Acyl carrier protein from Paenibacillus poses a mixed chemical problem: at this site, greasy helical side chains lie beside a run of acidic residues, so a binder meets both hydrocarbon and negative charge. The binder here was a nanobody, numbered sequentially along its chain. No structure or outcome was measured; all came from comparing computer predictions of the complexes.

Target sequence: MQISRLEQLQQLMVDKLKLQDVPELSPTMHLHDDLGIDSVMLLQLIVHIEEDLSLIVPEDELDPSIFVTVQSLIEFMNTLEPRTVHVSNS

Starting nanobody: QVQLVESGGGLVQAGGSLRLSCAASGIILSYYATAWYRQDPGKQRALVARISRYGELTYDDSVKGRFTISRDNAKNTVHLQMNSLKPEDTAVYYCNANARIVGLNYWGQGTQVTVSS

Here is the predicted structure of the unmutated complex.
């Protein structure tokens, strides 16, 4: 079963964030200005990307441009390594 | 409103033990890297112990084997068990919660630990 990162992200926003009326996402939407996602909500979203999608998110290598648009966040998600049964596959 | 509140500091004789606690409100601590820092007068805060979101532990070399950091997710607290205390452990200890990926960083007000010889 394979759904797109866009669909996965939409579902996480609906299920895990306390946002009202999450629209159908498009890649050009801004996380803050269009969707109302602030830094605390973004952290919550990132935690669920990790937990629910089983991805390893780095804690300290930040580029703020990752968190500007839906597209930039999806591109970042596509760089992440899957988490296995044990702690990471380094 | 985010608050981190430290407790458990005080005066103790060398060789004794203290347990510091940090209670968080307004955030879920398990989403953050959480840490204890110490500050000596006129110096920058220095890392003592850190627990990542994943539970990975980091200790300053001077406290390894004596101090243990732990997080209680159900109570939304982080703790520092301080054993075999030495006079050089005397400092103000601060609780920290940090999420670098989103630029969030919170500090408590600090708790004094004083170890007498």

In the starting model, the nanobody's CDR1 loop lay against the target's L43, Q44 and V47, and CDR2 faced its E50 and E59. CDR3 reached from the target's S39 and L42 across to D60, L62 and F67. Every swap below was made in the nanobody, on the best design so far, called the working design.

Trial 1 was Y32->F/R100->P. Y32 in CDR1 rested on the target's L43, and R100 in CDR3 formed a salt bridge with its D60. The design ranked about level with the start and was not kept. F32 still met L43, while P100 lay against the target's E61, suggesting that neither the hydroxyl nor the salt bridge was essential.

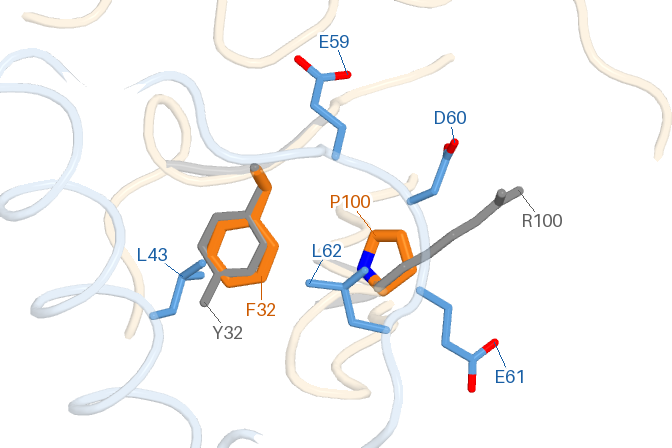
Y32->F/R100->P near target L43, D60 and E61, with old side chains gray, new ones orange and target residues blue. The close-ups each come from a single predicted structure, whose polar contacts are dashed; only those that persist from model to model count as bonds in the text.

Trial 2 tried Y54->F/V102->D. Y54 in CDR2 hydrogen-bonded to the target's E50 and V57 backbone, and V102 in CDR3 touched its L42 and L43. By the model, the variant was less likely to bind. It had no dependable placement, but losing a hydrogen-bond donor and putting a charge against leucines were both plausible costs.

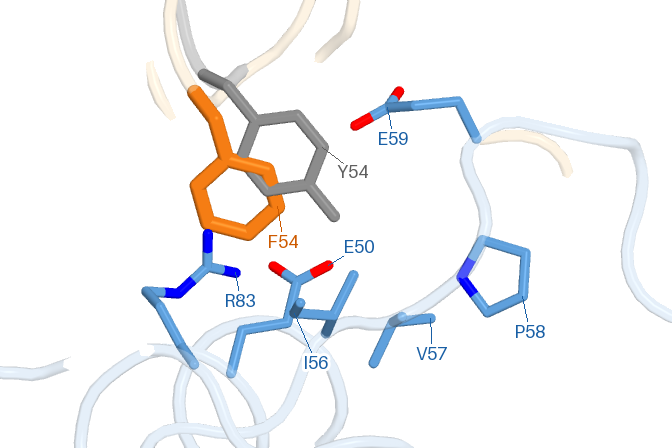
Y54->F beside target E50, V57 and E59.

In trial 3, R100->K/L104->Y changed the partner of the target's D60 and the CDR3 leucine lying on its S39 and V40. The design ranked far lower, and its position was uncertain. Lysine preserved the charge, so suspicion fell more on the bulky tyrosine, though neither swap was tested alone.

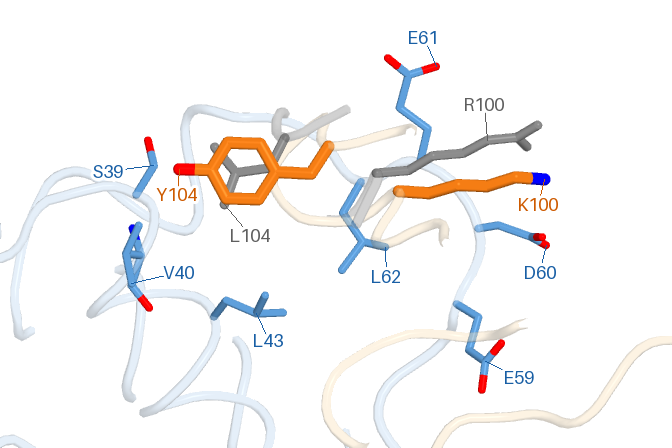
R100->K/L104->Y with target S39, V40 and D60.

Trial 4 made Y31->D/Y54->R. Y31 in CDR1 covered the target's L43, Q44 and V47, while Y54 sat against its E50 and E59. The modelled interface improved, and this became the working design. D31 retained L43 and V47; R54 kept the hydrogen bond to the V57 backbone and formed salt bridges with E50 and E59. Arginine's broad, positive tip suits neighbouring carboxylates and probably explained the gain, although the swaps came together.

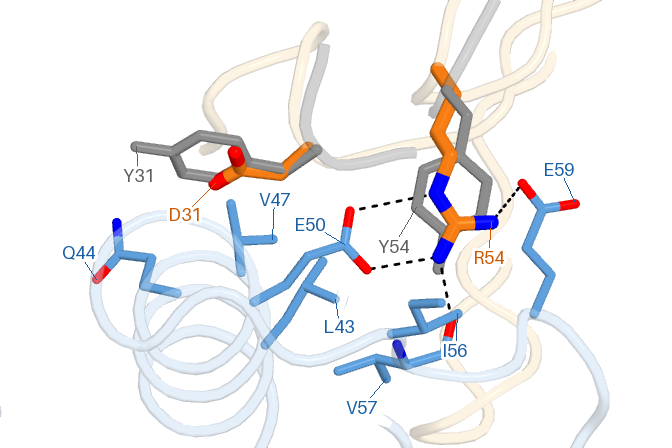
Y31->D/Y54->R with target L43, V47, E50 and E59.

Trial 5, D31->E/R54->Y, lengthened the acid beside the target's L43 and V47 and replaced the arginine bridging its E50 and E59. A weaker binder was expected. E31 kept the same neighbours, whereas Y54 hydrogen-bonded to E50 but lacked the salt bridges and the V57 bond, which again pointed to position 54.

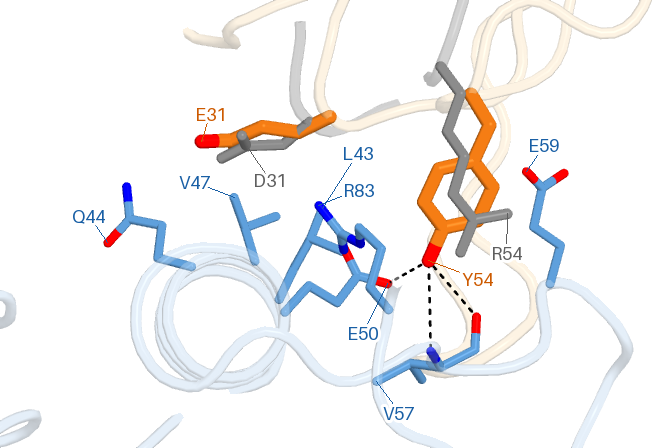
D31->E/R54->Y with target L43, V47, E50 and E59.

Trial 6 introduced I101->W/L104->Y in CDR3, where I101 nestled against the target's I46 and L62, and L104 against its S39 and V40. The modelled interface deteriorated sharply. The model could not settle on an arrangement, perhaps because the rings were too large for these spaces.

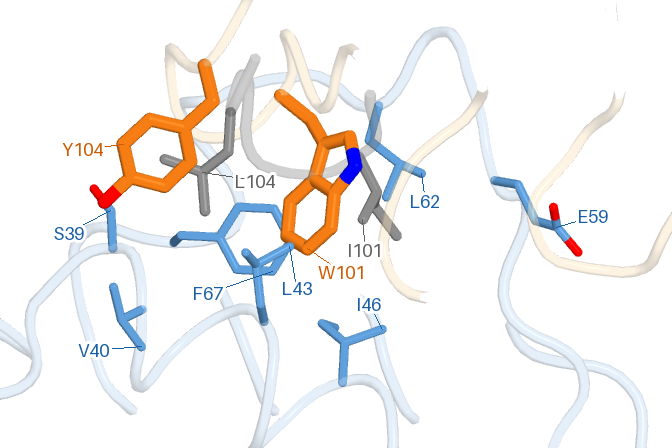
I101->W/L104->Y with target S39, V40, I46 and L62.

Trial 7 paired T34->N/V102->I. T34 in CDR1 had no consistent partner, and V102 lay on the target's L42 and L43. This variant was more likely to bind, by the model, and both swaps were carried forward. N34 made no steady contact, but I102 also reached the target's F67. Alongside it, I101 gained a backbone-to-backbone hydrogen bond with target L62, and L104 shifted from target V40 to L43. The extra carbon may have filled the hydrophobic patch better and reseated the loop, though an indirect effect of N34 remained possible.

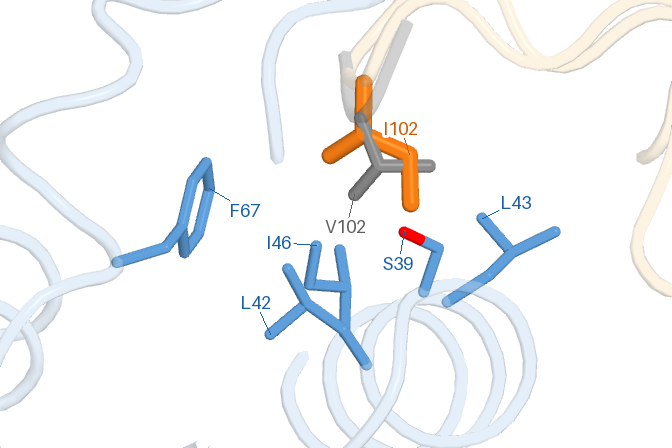
V102->I among target L42, L43 and F67.

Trial 8 tested D31->F/Y32->T, at residues that both touched the target's L43, with D31 also meeting its V47. The design ranked lower. F31 added contact with target Q44, but T32 only grazed L43, and the nanobody's I27 moved from target V40 to L43. Thinner cover from position 32 may have outweighed anything the new ring offered.

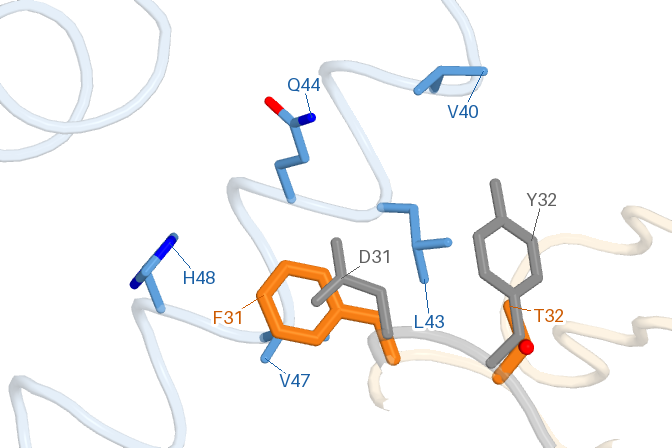
D31->F/Y32->T with target L43, Q44 and V47.

For trial 9, the swaps were R100->F/L104->I. By then R100 only skimmed the target's E59, D60 and E61, while L104 rested on its S39 and L43. The variant was expected to be a much weaker binder and could not be placed reliably. A greasy ring beside acids, or branching nearer the backbone at 104, could have been responsible.

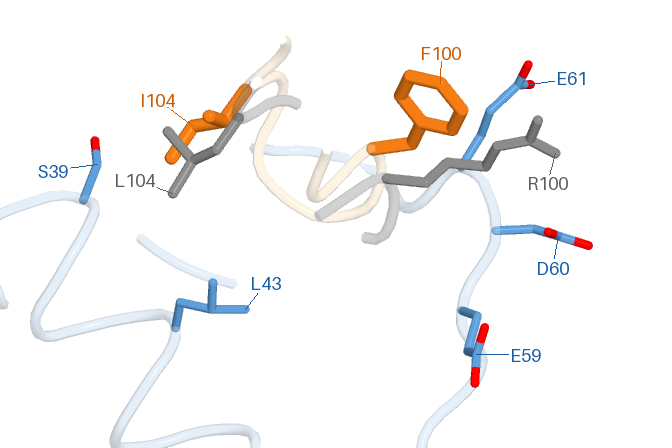
R100->F/L104->I with target S39, L43 and E59 through E61.

Trial 10 applied R54->F/L104->S to the arginine paired with the target's E50 and E59 and the leucine on its S39 and L43. The ranking fell steeply. F54 merely leaned on E59, with no salt bridges or hydrogen bonds, and S104 hardly reached S39. Charge pairing and hydrophobic cover had vanished together, and both losses probably mattered.

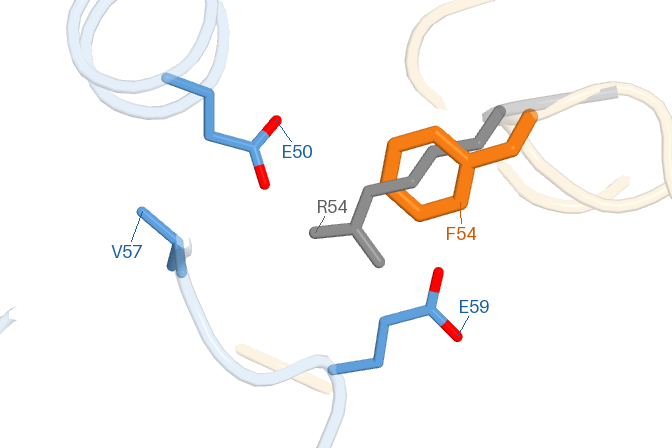
R54->F beside target E50, V57 and E59.

Trial 11, Y32->R/A99->D, altered a CDR1 and a CDR3 residue that both sat against the target's L43. Binding became much less likely, by the model. No trustworthy arrangement emerged; a likely reason was that charged groups pay to shed water, and a leucine offers them nothing in return.

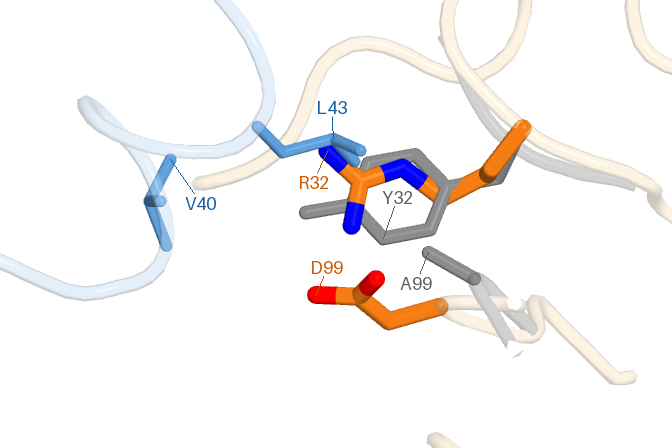
Y32->R/A99->D near target V40 and L43, with the variant laid onto the earlier design's pose.

Trial 12 made N98->E/Y106->W in CDR3. N98 had no regular contact with the target, and Y106 just brushed its V40. The result was expected to be a stronger binder and became the working design. E98 still lacked a steady partner and W106 still only brushed V40, so the contacts did not explain the gain.

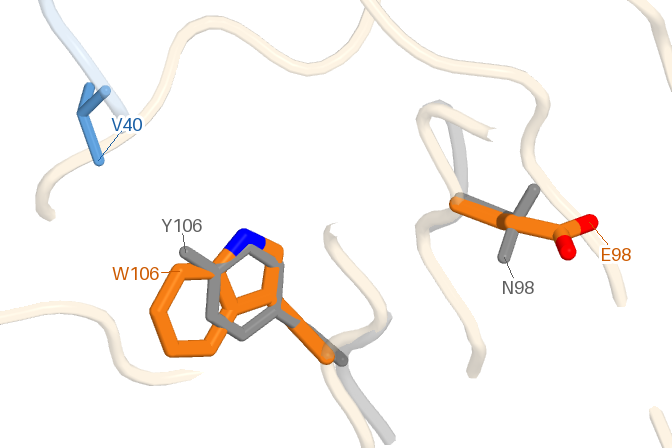
N98->E/Y106->W near target V40.

In trial 13 came R54->K/R100->L. R54 bridged the target's E50 and E59, close to the like charge of its R83, and R100 lightly touched the acidic loop. The modelled interface deteriorated badly, leaving the nanobody's position unresolved. Lysine may not have spanned both acids as arginine did, or leucine may have suited the charged loop poorly.

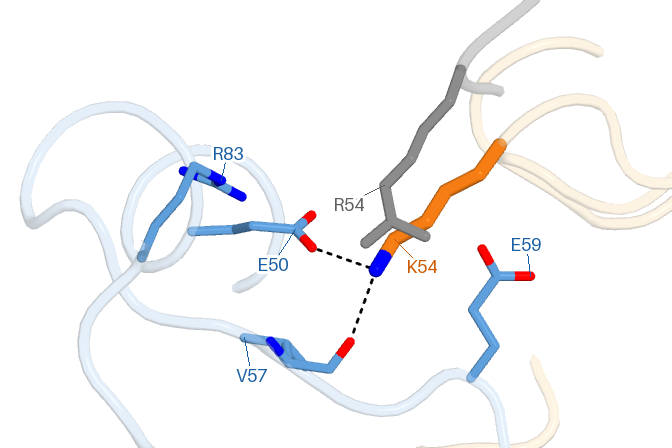
R54->K with target E50, E59 and R83.

Trial 14 used Y32->A/I102->T. Y32 lay on the target's L43, and I102 on its L42, L43 and F67. This design ranked far lower. A32 scarcely met L43 and T102 retained only L42. Elsewhere in the nanobody, I101 gained target I46, but L104 lost L43 and I27 lost V40. Uncovering L43 from several sides was the likely cost.

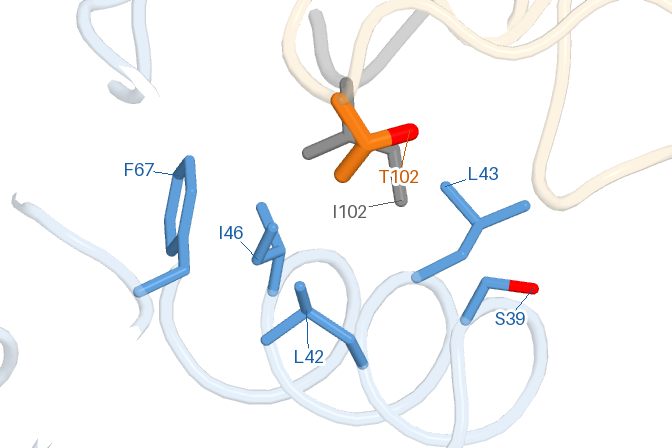
Y32->A/I102->T at position 102, among target L42, L43 and F67.

Trial 15 was I101->F/I102->V. I101 touched the target's L62 and bonded to its backbone, while I102 spanned its L42, L43 and F67. By the model, the variant was far less likely to bind. F101 contacted target L43, I46, L62 and F67 but lost the backbone bond; V102 kept only L42 and gained a backbone hydrogen bond with target S39. Target V40 also passed from the nanobody's I27 to L104. Valine had been tolerated earlier, so the ring may have displaced the loop despite its wider contacts.

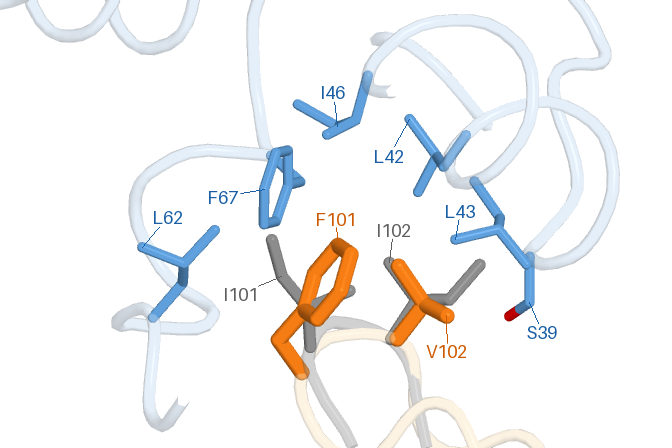
I101->F/I102->V with target L42, L43, L62 and F67, the old binder laid onto the new pose.

Trial 16, A99->V/G103->K, enlarged small CDR3 residues: A99 against the target's L43, and G103 at the edge of its E61. A much weaker binder was predicted, with no clear placement. Valine may have crowded L43, or the loop may have needed glycine's backbone freedom.

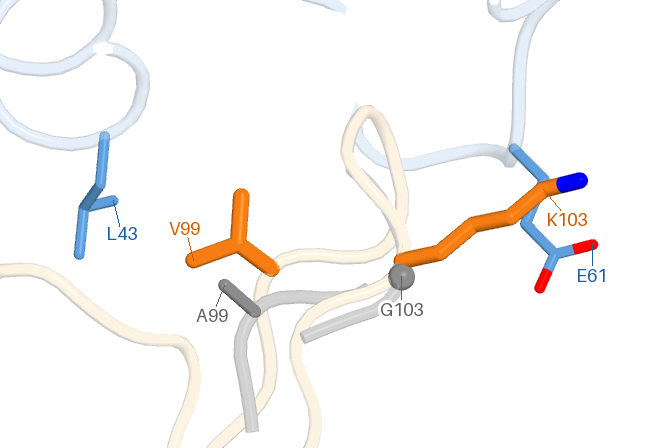
A99->V/G103->K with target L43 and E61.

Trial 17 combined R54->P/I101->L, changing the partner of the target's E50 and E59 and the residue bonded to its L62. The ranking dropped a long way, and the model found no convincing fit. Proline cannot form salt bridges and constrains the backbone, which could account for the result and left leucine's effect unknown.

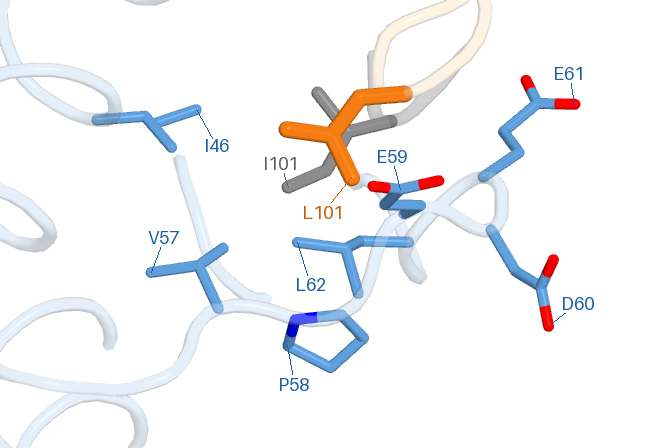
I101->L near target I46, E59 and L62.

The best design overall came from trial 12 and carried Y31->D/T34->N/Y54->R/N98->E/V102->I/Y106->W. It ranked far above the start, with moderate confidence in its predicted interface.

Final nanobody: QVQLVESGGGLVQAGGSLRLSCAASGIILSDYANAWYRQDPGKQRALVARISRRGELTYDDSVKGRFTISRDNAKNTVHLQMNSLKPEDTAVYYCNAEARIIGLNWWGQGTQVTVSS

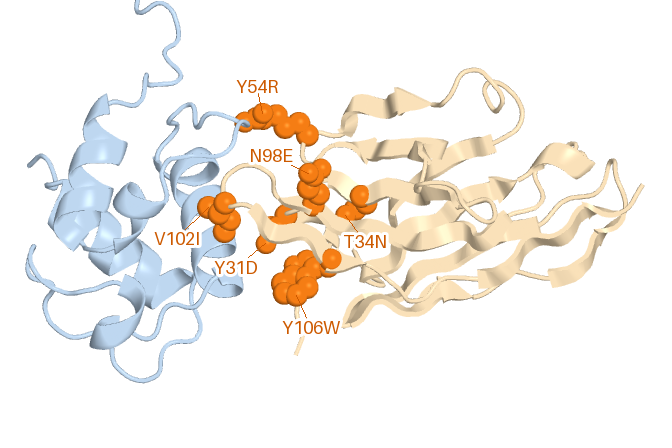
The whole final complex, with the target pale blue, the binder pale orange and side chains that differ from the start as orange spheres.

For this target, the predictions favored close hydrophobic cover of L42, L43 and F67 alongside positive charge at the acids. On the nanobody, that meant isoleucine at 102, leucine at 104, an aromatic ring at 32 and a small alanine at 99, with I101 holding a backbone hydrogen bond to target L62. Arginine was preferred at 54, between target E50 and E59, while the unchanged R53 paired with target E50 and E51. Position 31 accepted aspartate, and position 100 tolerated proline, though variants with other replacements there fared poorly.

The predictions argued against charges at 32, 99 or 102, small residues that expose the target's L43, aromatic rings at 101 or 104, and giving up R54. Because every trial changed two residues, these remain inferences about individual positions.